A binder for this site on bacterial phosphoribosyl-ATP pyrophosphatase has to settle against helices crowded with charge. Lysines and acidic side chains lie among small nonpolar patches and tyrosine rings, so a partner must cover the greasy parts while accommodating charges of both signs. Every effect on binding described here came from scoring computed structures, with no experiment behind it.

Target sequence: MLSDLYEEIKLRKTQPKEGSYTNYLFEKGLDKILKKVGEETTEVVIAAKNNNEELISEITDLTYHLLVLLAEKDIPLEDIKQELQSREGKLSKTSDRKEINDL

The starting design was an 86-residue helical minibinder: GKATRREWERLLRLFVRLMVPPEQREMVLRIALGLLDKRWPRVRGLSYEDAVIVARQIVRQAHLMYNLGDPDPFADDEYYRKHFGQ

This is the structural model for those sequences.
């Protein structure tokens, strides 16, 4: 799902569509994309204090703009996956060793 | 209870003083107040404790916008998109 979305975002760089918001972001460039990421981050913080429906909407918007940022910088999504995997292995091994016996 | 509008403005001024270099503070505060105004219906019901968290984030966003050279979140890019079909 995220990989499919990311490939679709990258396609808008090479196959522009008239009126496309994604094309507009690429045309405006890195600084505009960064402003949107900052804005959506603030919206997520607000939404988390309000309700889950609002939060899901804002996290979705933030996720989308983060993928646009990756595409603007030509960073493969695989690089993010590899970084997350390296962290998961370390944390999983630490947390699995402790058991609590019944009282 | 709920944080008052005056308490929100004091928090923004506090975080601007703590987080922003002196020469940038006037403009960053102006941006932060504009961001608060835009979001007021969604934040006016928050407790003081939650307002501290959100106000700090608003100042971070305002400072980011200042550094990127488009300091006003009410700038016409949202208006431009809606007004000119973008």
């Amino acid at each position: 799902m995220l990989s499919d979305l990311y490939e679709e975002i990258k396609l808008r760089k090479t196959q522009p569509k008239e009126g496309s918001y994604t094309n507009y972001l690429f045309e405006k460039g890195l600084d505009k994309i960064l402003k949107k990421v900052g804005e959506e981050t603030t919206e997520v913080v607000i939404a988390a204090k309000n309700n889950n429906e609002e939060l899901i909407s804002e996290i979705t918007d933030l996720t989308y703009h983060l993928l646009v940022l990756l595409a603007e910088k030509d960073i493969p999504l695989e690089d993010i996956k590899q970084e997350l995997q390296s962290r998961e292995g370390k944390l999983s091994k630490t947390s699995d060793r402790k058991e609590i016996n019944d009282l | 209870g709920k944080a008052t509008r005056r308490e929100w403005e004091r928090l923004l001024r506090l975080f601007v003083r703590l987080m922003v270099p002196p020469e940038q503070r006037e403009m960053v505060l102006r941006i932060a107040l504009g961001l608060l105004d835009k979001r007021w219906p969604r934040v006016r019901g928050l407790s003081y404790e939650d307002a501290v968290i959100v106000a700090r984030q608003i100042v971070r966003q305002a400072h980011l916008m200042y550094n990127l050279g488009d300091p006003d979140p009410f700038a016409d890019d949202e208006y431009y998109r809606k007004h000119f079909g973008q």

Each variant was built on the best design so far, called the template, and compared with it. Mutations always refer to the binder.

## Variant 1: R42I+Q61K

R42I+Q61K was a poorer predicted binder than the starting template. On the binder's second helix, R42 had formed salt bridges with the target's E43 and E54, while Q61, on the third, hydrogen-bonded to target T42. Isoleucine cannot pair with acids, and lysine replaces a neutral amide with a charge. Either could have hurt, but the variant could not be placed reliably on the target.

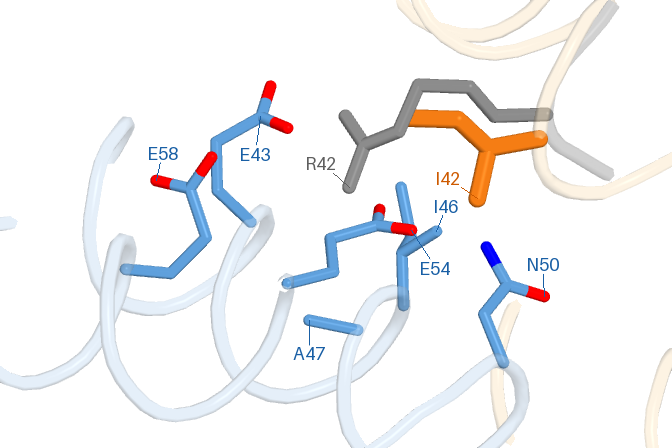
R42I laid onto the earlier pose near target E43, I46, N50 and E54, with the old side chain gray, the new one orange and target residues blue. Only one of the repeated predictions is pictured each time, with dashes for its possible hydrogen bonds; the text follows the consensus of the predictions, so the two can differ.

## Variant 2: L46A+L68M

This pair also gave a poorer predicted binder. The binder's loop residue L46 had rested against target K49, and L68, on the third helix, against target D31, L34 and K35. Lysine's hydrocarbon stem can be a good partner for leucine. Shortening one leucine or making the other more flexible may have loosened that fit, though the new pose was uncertain.

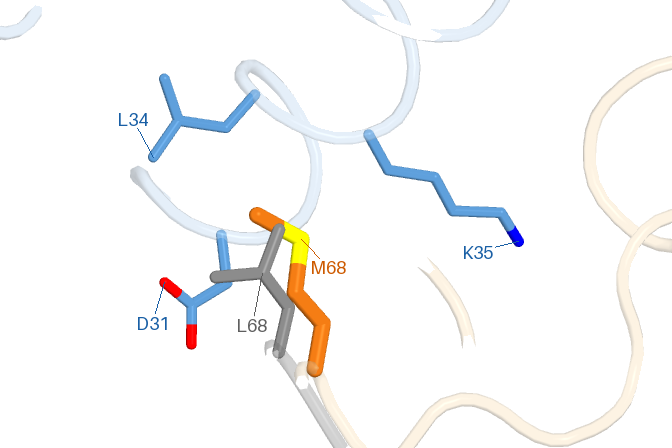
L68M beside target D31, L34 and K35.

## Variant 3: V54I

V54I left predicted binding about the same. Binder V54, on the third helix, had leaned on target I46. Isoleucine keeps the branched, nonpolar character and adds a carbon, which seemed tolerated, although no dependable pose showed where it went. The template kept valine.

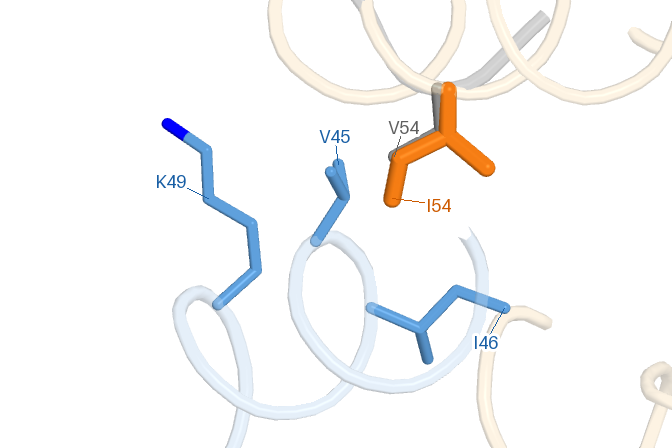
V54I with target V45, I46 and K49.

## Variant 4: D50L

With D50L, the design became a poorer predicted binder. Binder D50, on the third helix, had both touched target K49 and formed a salt bridge with it. Leucine could cover the lysine's stem but cannot balance its charge. That is a plausible cause, though the variant's own contacts were unresolved.

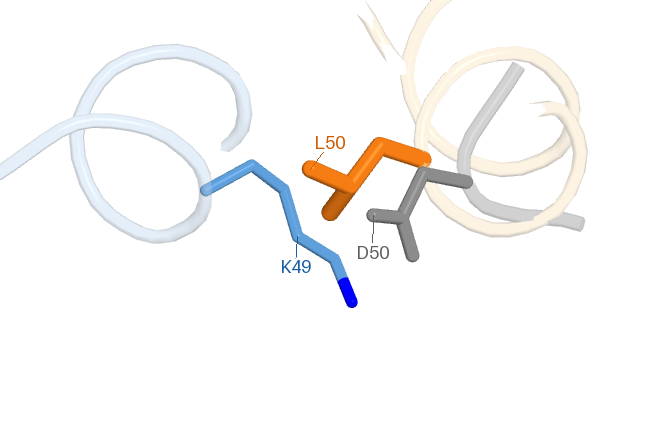
D50L laid onto the earlier pose beside target K49.

## Variant 5: R42H+Q57S

R42H+Q57S was a poorer predicted binder too. Histidine is shorter than binder R42 and usually neutral, making it a weak substitute opposite the target's glutamates. Serine lacks the reach of Q57, which had extended from the third helix to hydrogen-bond with target T42 and touch V45. No trustworthy pose emerged, and the two effects could not be separated.

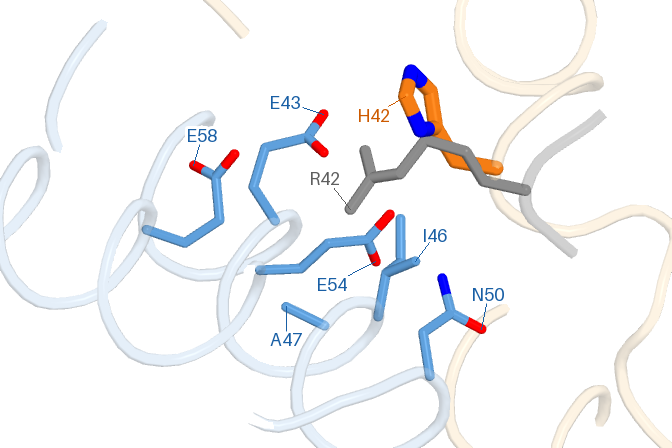
R42H among target E43, I46, N50 and E54.

## Variant 6: V43I

Predicted binding hardly moved with V43I. Binder V43 met target I46 from the second helix, and a slightly larger hydrocarbon presumably offered much the same thing. The model left the new contacts uncertain, and valine stayed.

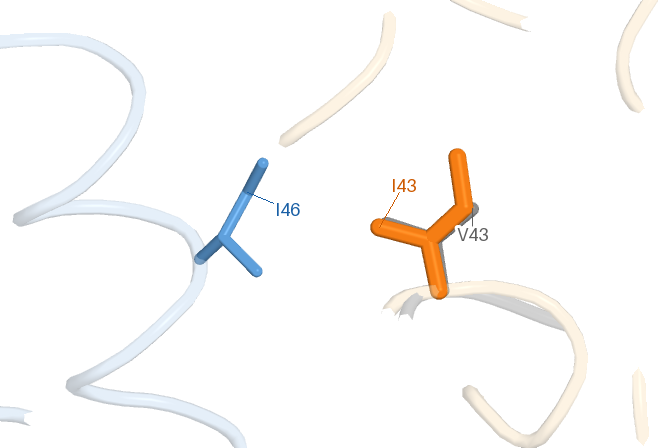
V43I next to target I46.

## Variant 7: I53V

I53V was neither a better nor a poorer predicted binder. From the third helix, binder I53 had only grazed target V45 and K49, so there was probably little to lose by trimming it. The variant's pose was unsettled, and the template was retained.

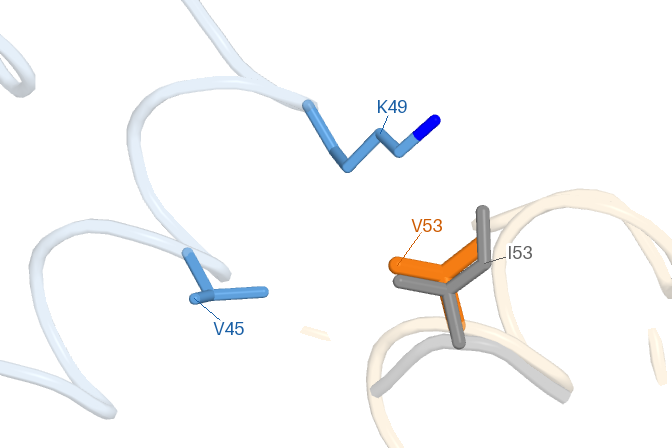
I53V near target V45 and K49.

## Variant 8: D50H+Q61L

Combining D50H with Q61L produced a poorer predicted binder. Histidine removed the negative charge facing target K49, echoing D50L. Leucine removed the amide with which binder Q61 had hydrogen-bonded to target T42 while lying over G38 and E39. Either polar loss could explain the result, but there was no reliable pose to check.

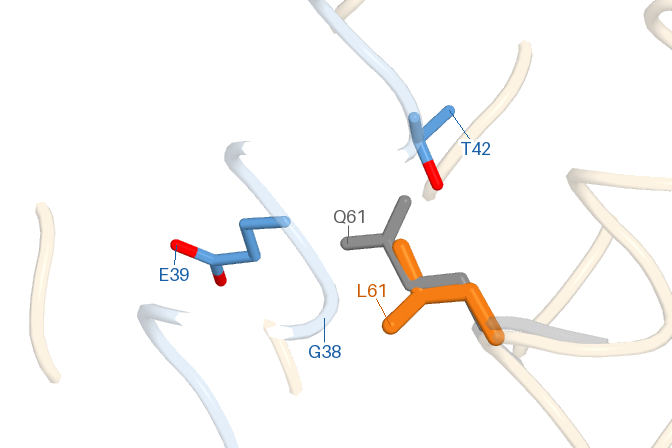
Q61L with target G38, E39 and T42.

## Variant 9: D77E

D77E made no real difference to predicted binding. Binder D77, on the fourth helix, had formed a salt bridge with target K32. Glutamate carries the same charge on a longer arm and might have done the same job, though its placement was unclear. It was not adopted.

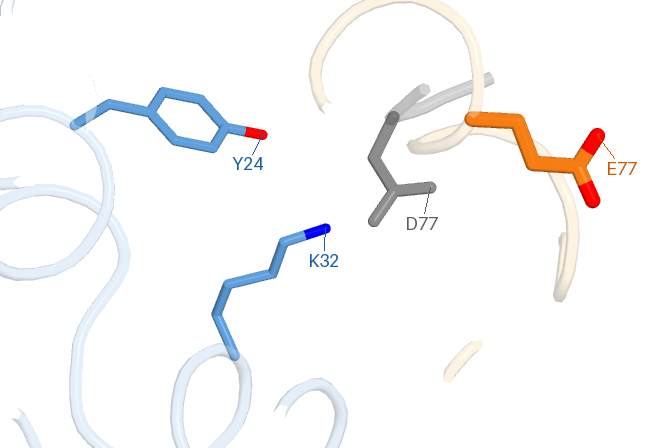
D77E laid onto the earlier pose near target Y24 and K32.

## Variant 10: K38Y

As a predicted binder, K38Y was roughly level with the template. Binder K38, on the second helix, had brushed target E39, and the tyrosine merely brushed target E43 instead. The ring apparently found little surface to cover, and lysine remained.

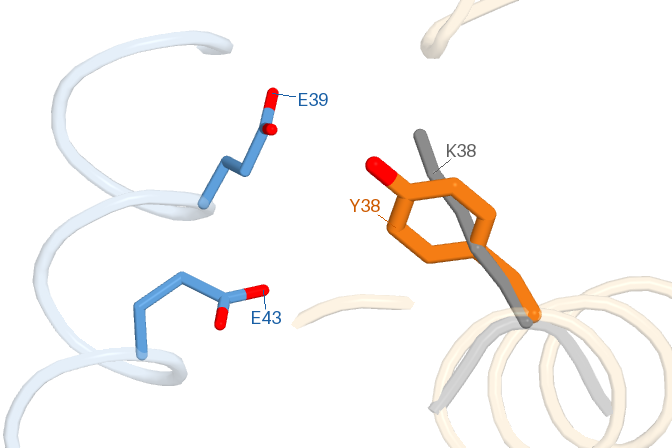
K38Y near target E39 and E43.

## Variant 11: Q57E+Q61Y

A poorer predicted binder resulted from Q57E+Q61Y. Both binder glutamines had hydrogen-bonded to target T42. Glutamate gives up the amide's hydrogen-bond donor and brings negative charge toward an acid-rich helix, while tyrosine may be too bulky opposite target G38. With the pose in doubt, both explanations remained inferences.

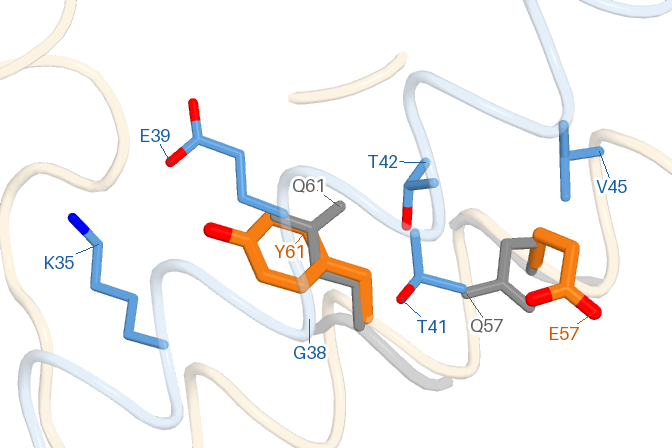
Q57E+Q61Y facing target G38, E39, T41, T42 and V45.

## Variant 12: R39G

R39G made the design a poorer predicted binder. From the second helix, binder R39 had lain across target T42 and I46 and formed a salt bridge with E43. Glycine removes the whole side chain and tends to destabilize helices. Lost packing, charge or rigidity could each have mattered, and the model gave no firm pose.

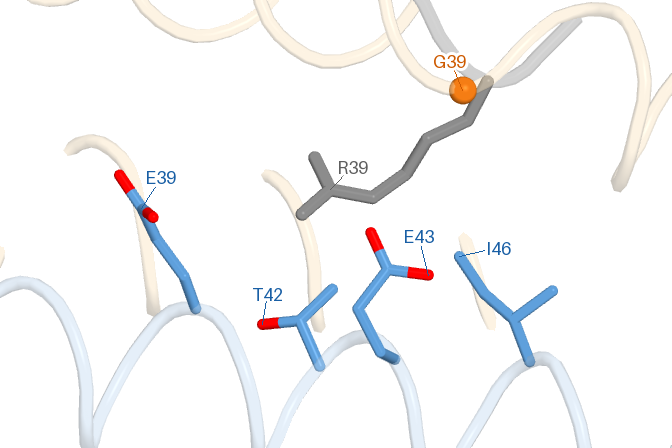
R39G opposite target E39, T42, E43 and I46.

## Variant 13: R39Y+Y79F

R39Y+Y79F was a far better predicted binder and became the new template. Binder Y39 gave up arginine's salt bridge but packed against target T42, E43 and I46. Alongside the glycine result, this suggested that covering the patch mattered more than carrying a charge.

On the fourth helix, binder Y79 had made no consistent contact, whereas F79 nestled against target Y21 and Y24. The unchanged binder F84 also gained contact with Y21. Dropping the hydroxyl may have made the ring easier to bury in this aromatic cluster. Neither mutation was tested alone, so the credit belonged to the pair.

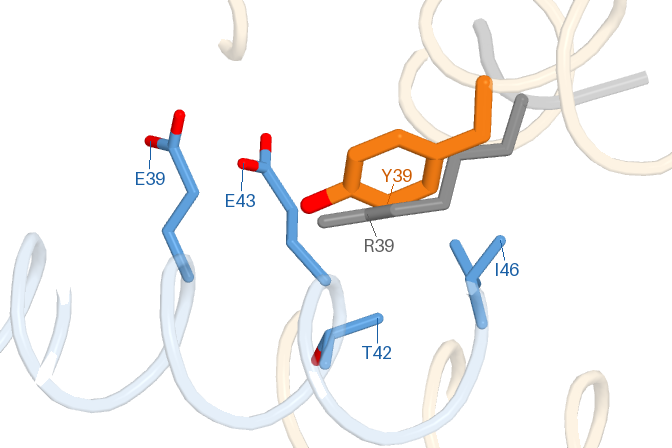
R39Y with target E39, T42, E43 and I46.

## Variant 14: L68M+D72E

Against the new template, L68M+D72E was a far poorer predicted binder. Binder L68 had touched target D31, L34 and K35, but methionine kept only D31. In the adjoining loop, binder D72 had a backbone hydrogen bond to target K35, while E72 had no lasting contact. Binder D76 also lost its packing against target K32. The region seemed to have loosened, though neither mutation could be blamed individually.

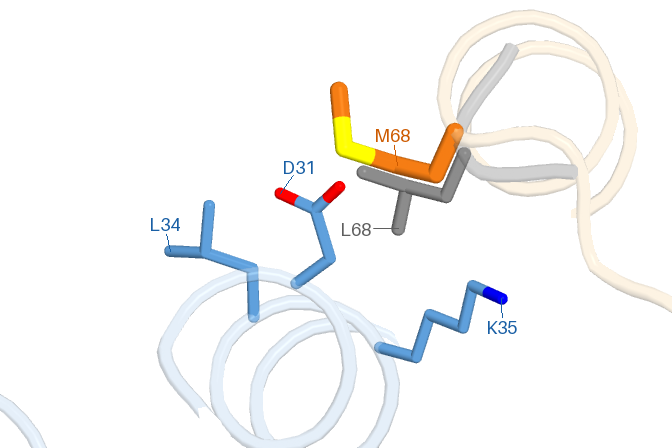
L68M alongside target D31, L34 and K35.

## Variant 15: G85N

G85N gave a better predicted binder and was carried forward. Neither glycine nor asparagine at this position, near the end of the binder's fourth helix, made steady contact with the target, so the contacts did not explain the gain. Replacing a flexible glycine may have steadied the helix.

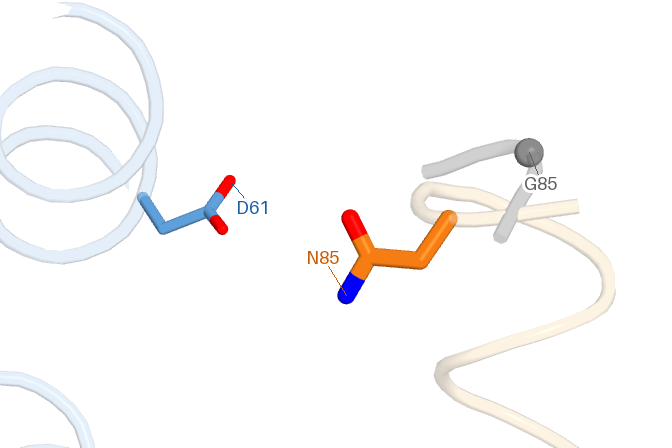
G85N shown with target D61.

## Variant 16: A75E

A75E turned out to be a poorer predicted binder. Binder A75, on the fourth helix, had only skimmed target Y24, K32 and K35. Glutamate formed salt bridges with both lysines but also came close to the negative charge of target E39. That repulsion, or the cost of stripping water from another carboxylate, may have outweighed the new pairings.

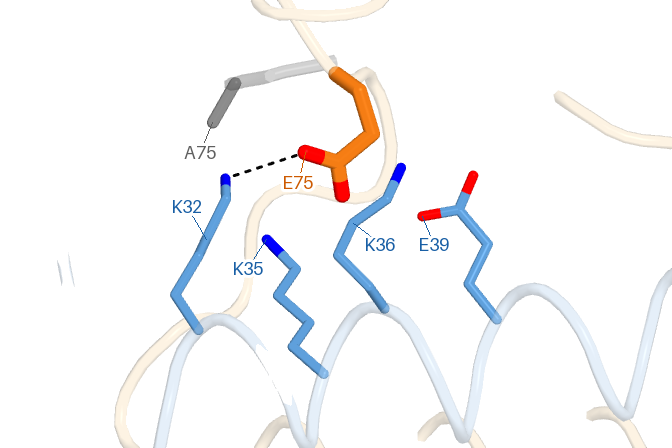
A75E among target K32, K35, K36 and E39.

## What this target wants

The best design carried R39Y+Y79F+G85N. It was a far better predicted binder than the start, with a confidently modelled interface.

Final sequence: GKATRREWERLLRLFVRLMVPPEQREMVLRIALGLLDKYWPRVRGLSYEDAVIVARQIVRQAHLMYNLGDPDPFADDEFYRKHFNQ

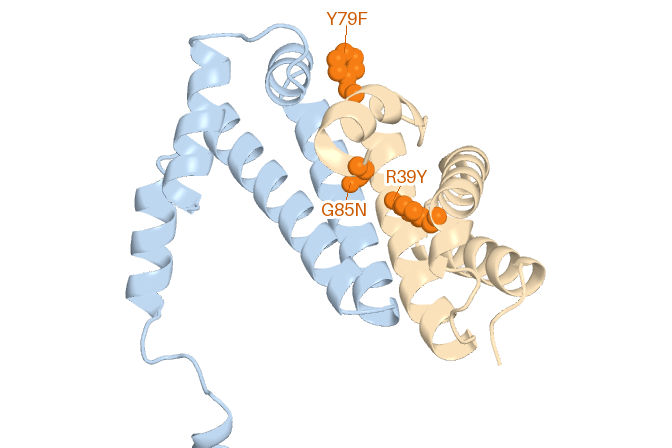
The final complex, with the target pale blue, the binder pale orange and side chains that differ from the start as orange spheres.

The predictions favor covering two patches. Around target T42 and I46, the binder supplied an aromatic ring at position 39 and small branched hydrocarbons at 43 and 54, where isoleucine offered no advantage. Around target Y21, Y24 and Y64, it supplied the rings of F79, Y80, H83 and F84, although only position 79 was varied.

The models also favor matched polar partners: binder R42 against target E43 and, in the final pose, E58; binder D50 against target K49; and binder Q57 and Q61 hydrogen-bonding to target T42. Binder L68 covered target L34 and K35, with the nearby aspartates at 70 and 76 pairing with target K32 and K35. Of these, only position 50 was tested alone, so the case for the others is less direct.

The predictions argue against glycine at binder position 39, and prefer asparagine to glycine at 85. They also disfavor removing the acid at 50 and, more tentatively, changing L68 or D72. An extra acid at 75 is best avoided, since even new salt bridges gave no predicted benefit when that charge also sat close to target E39.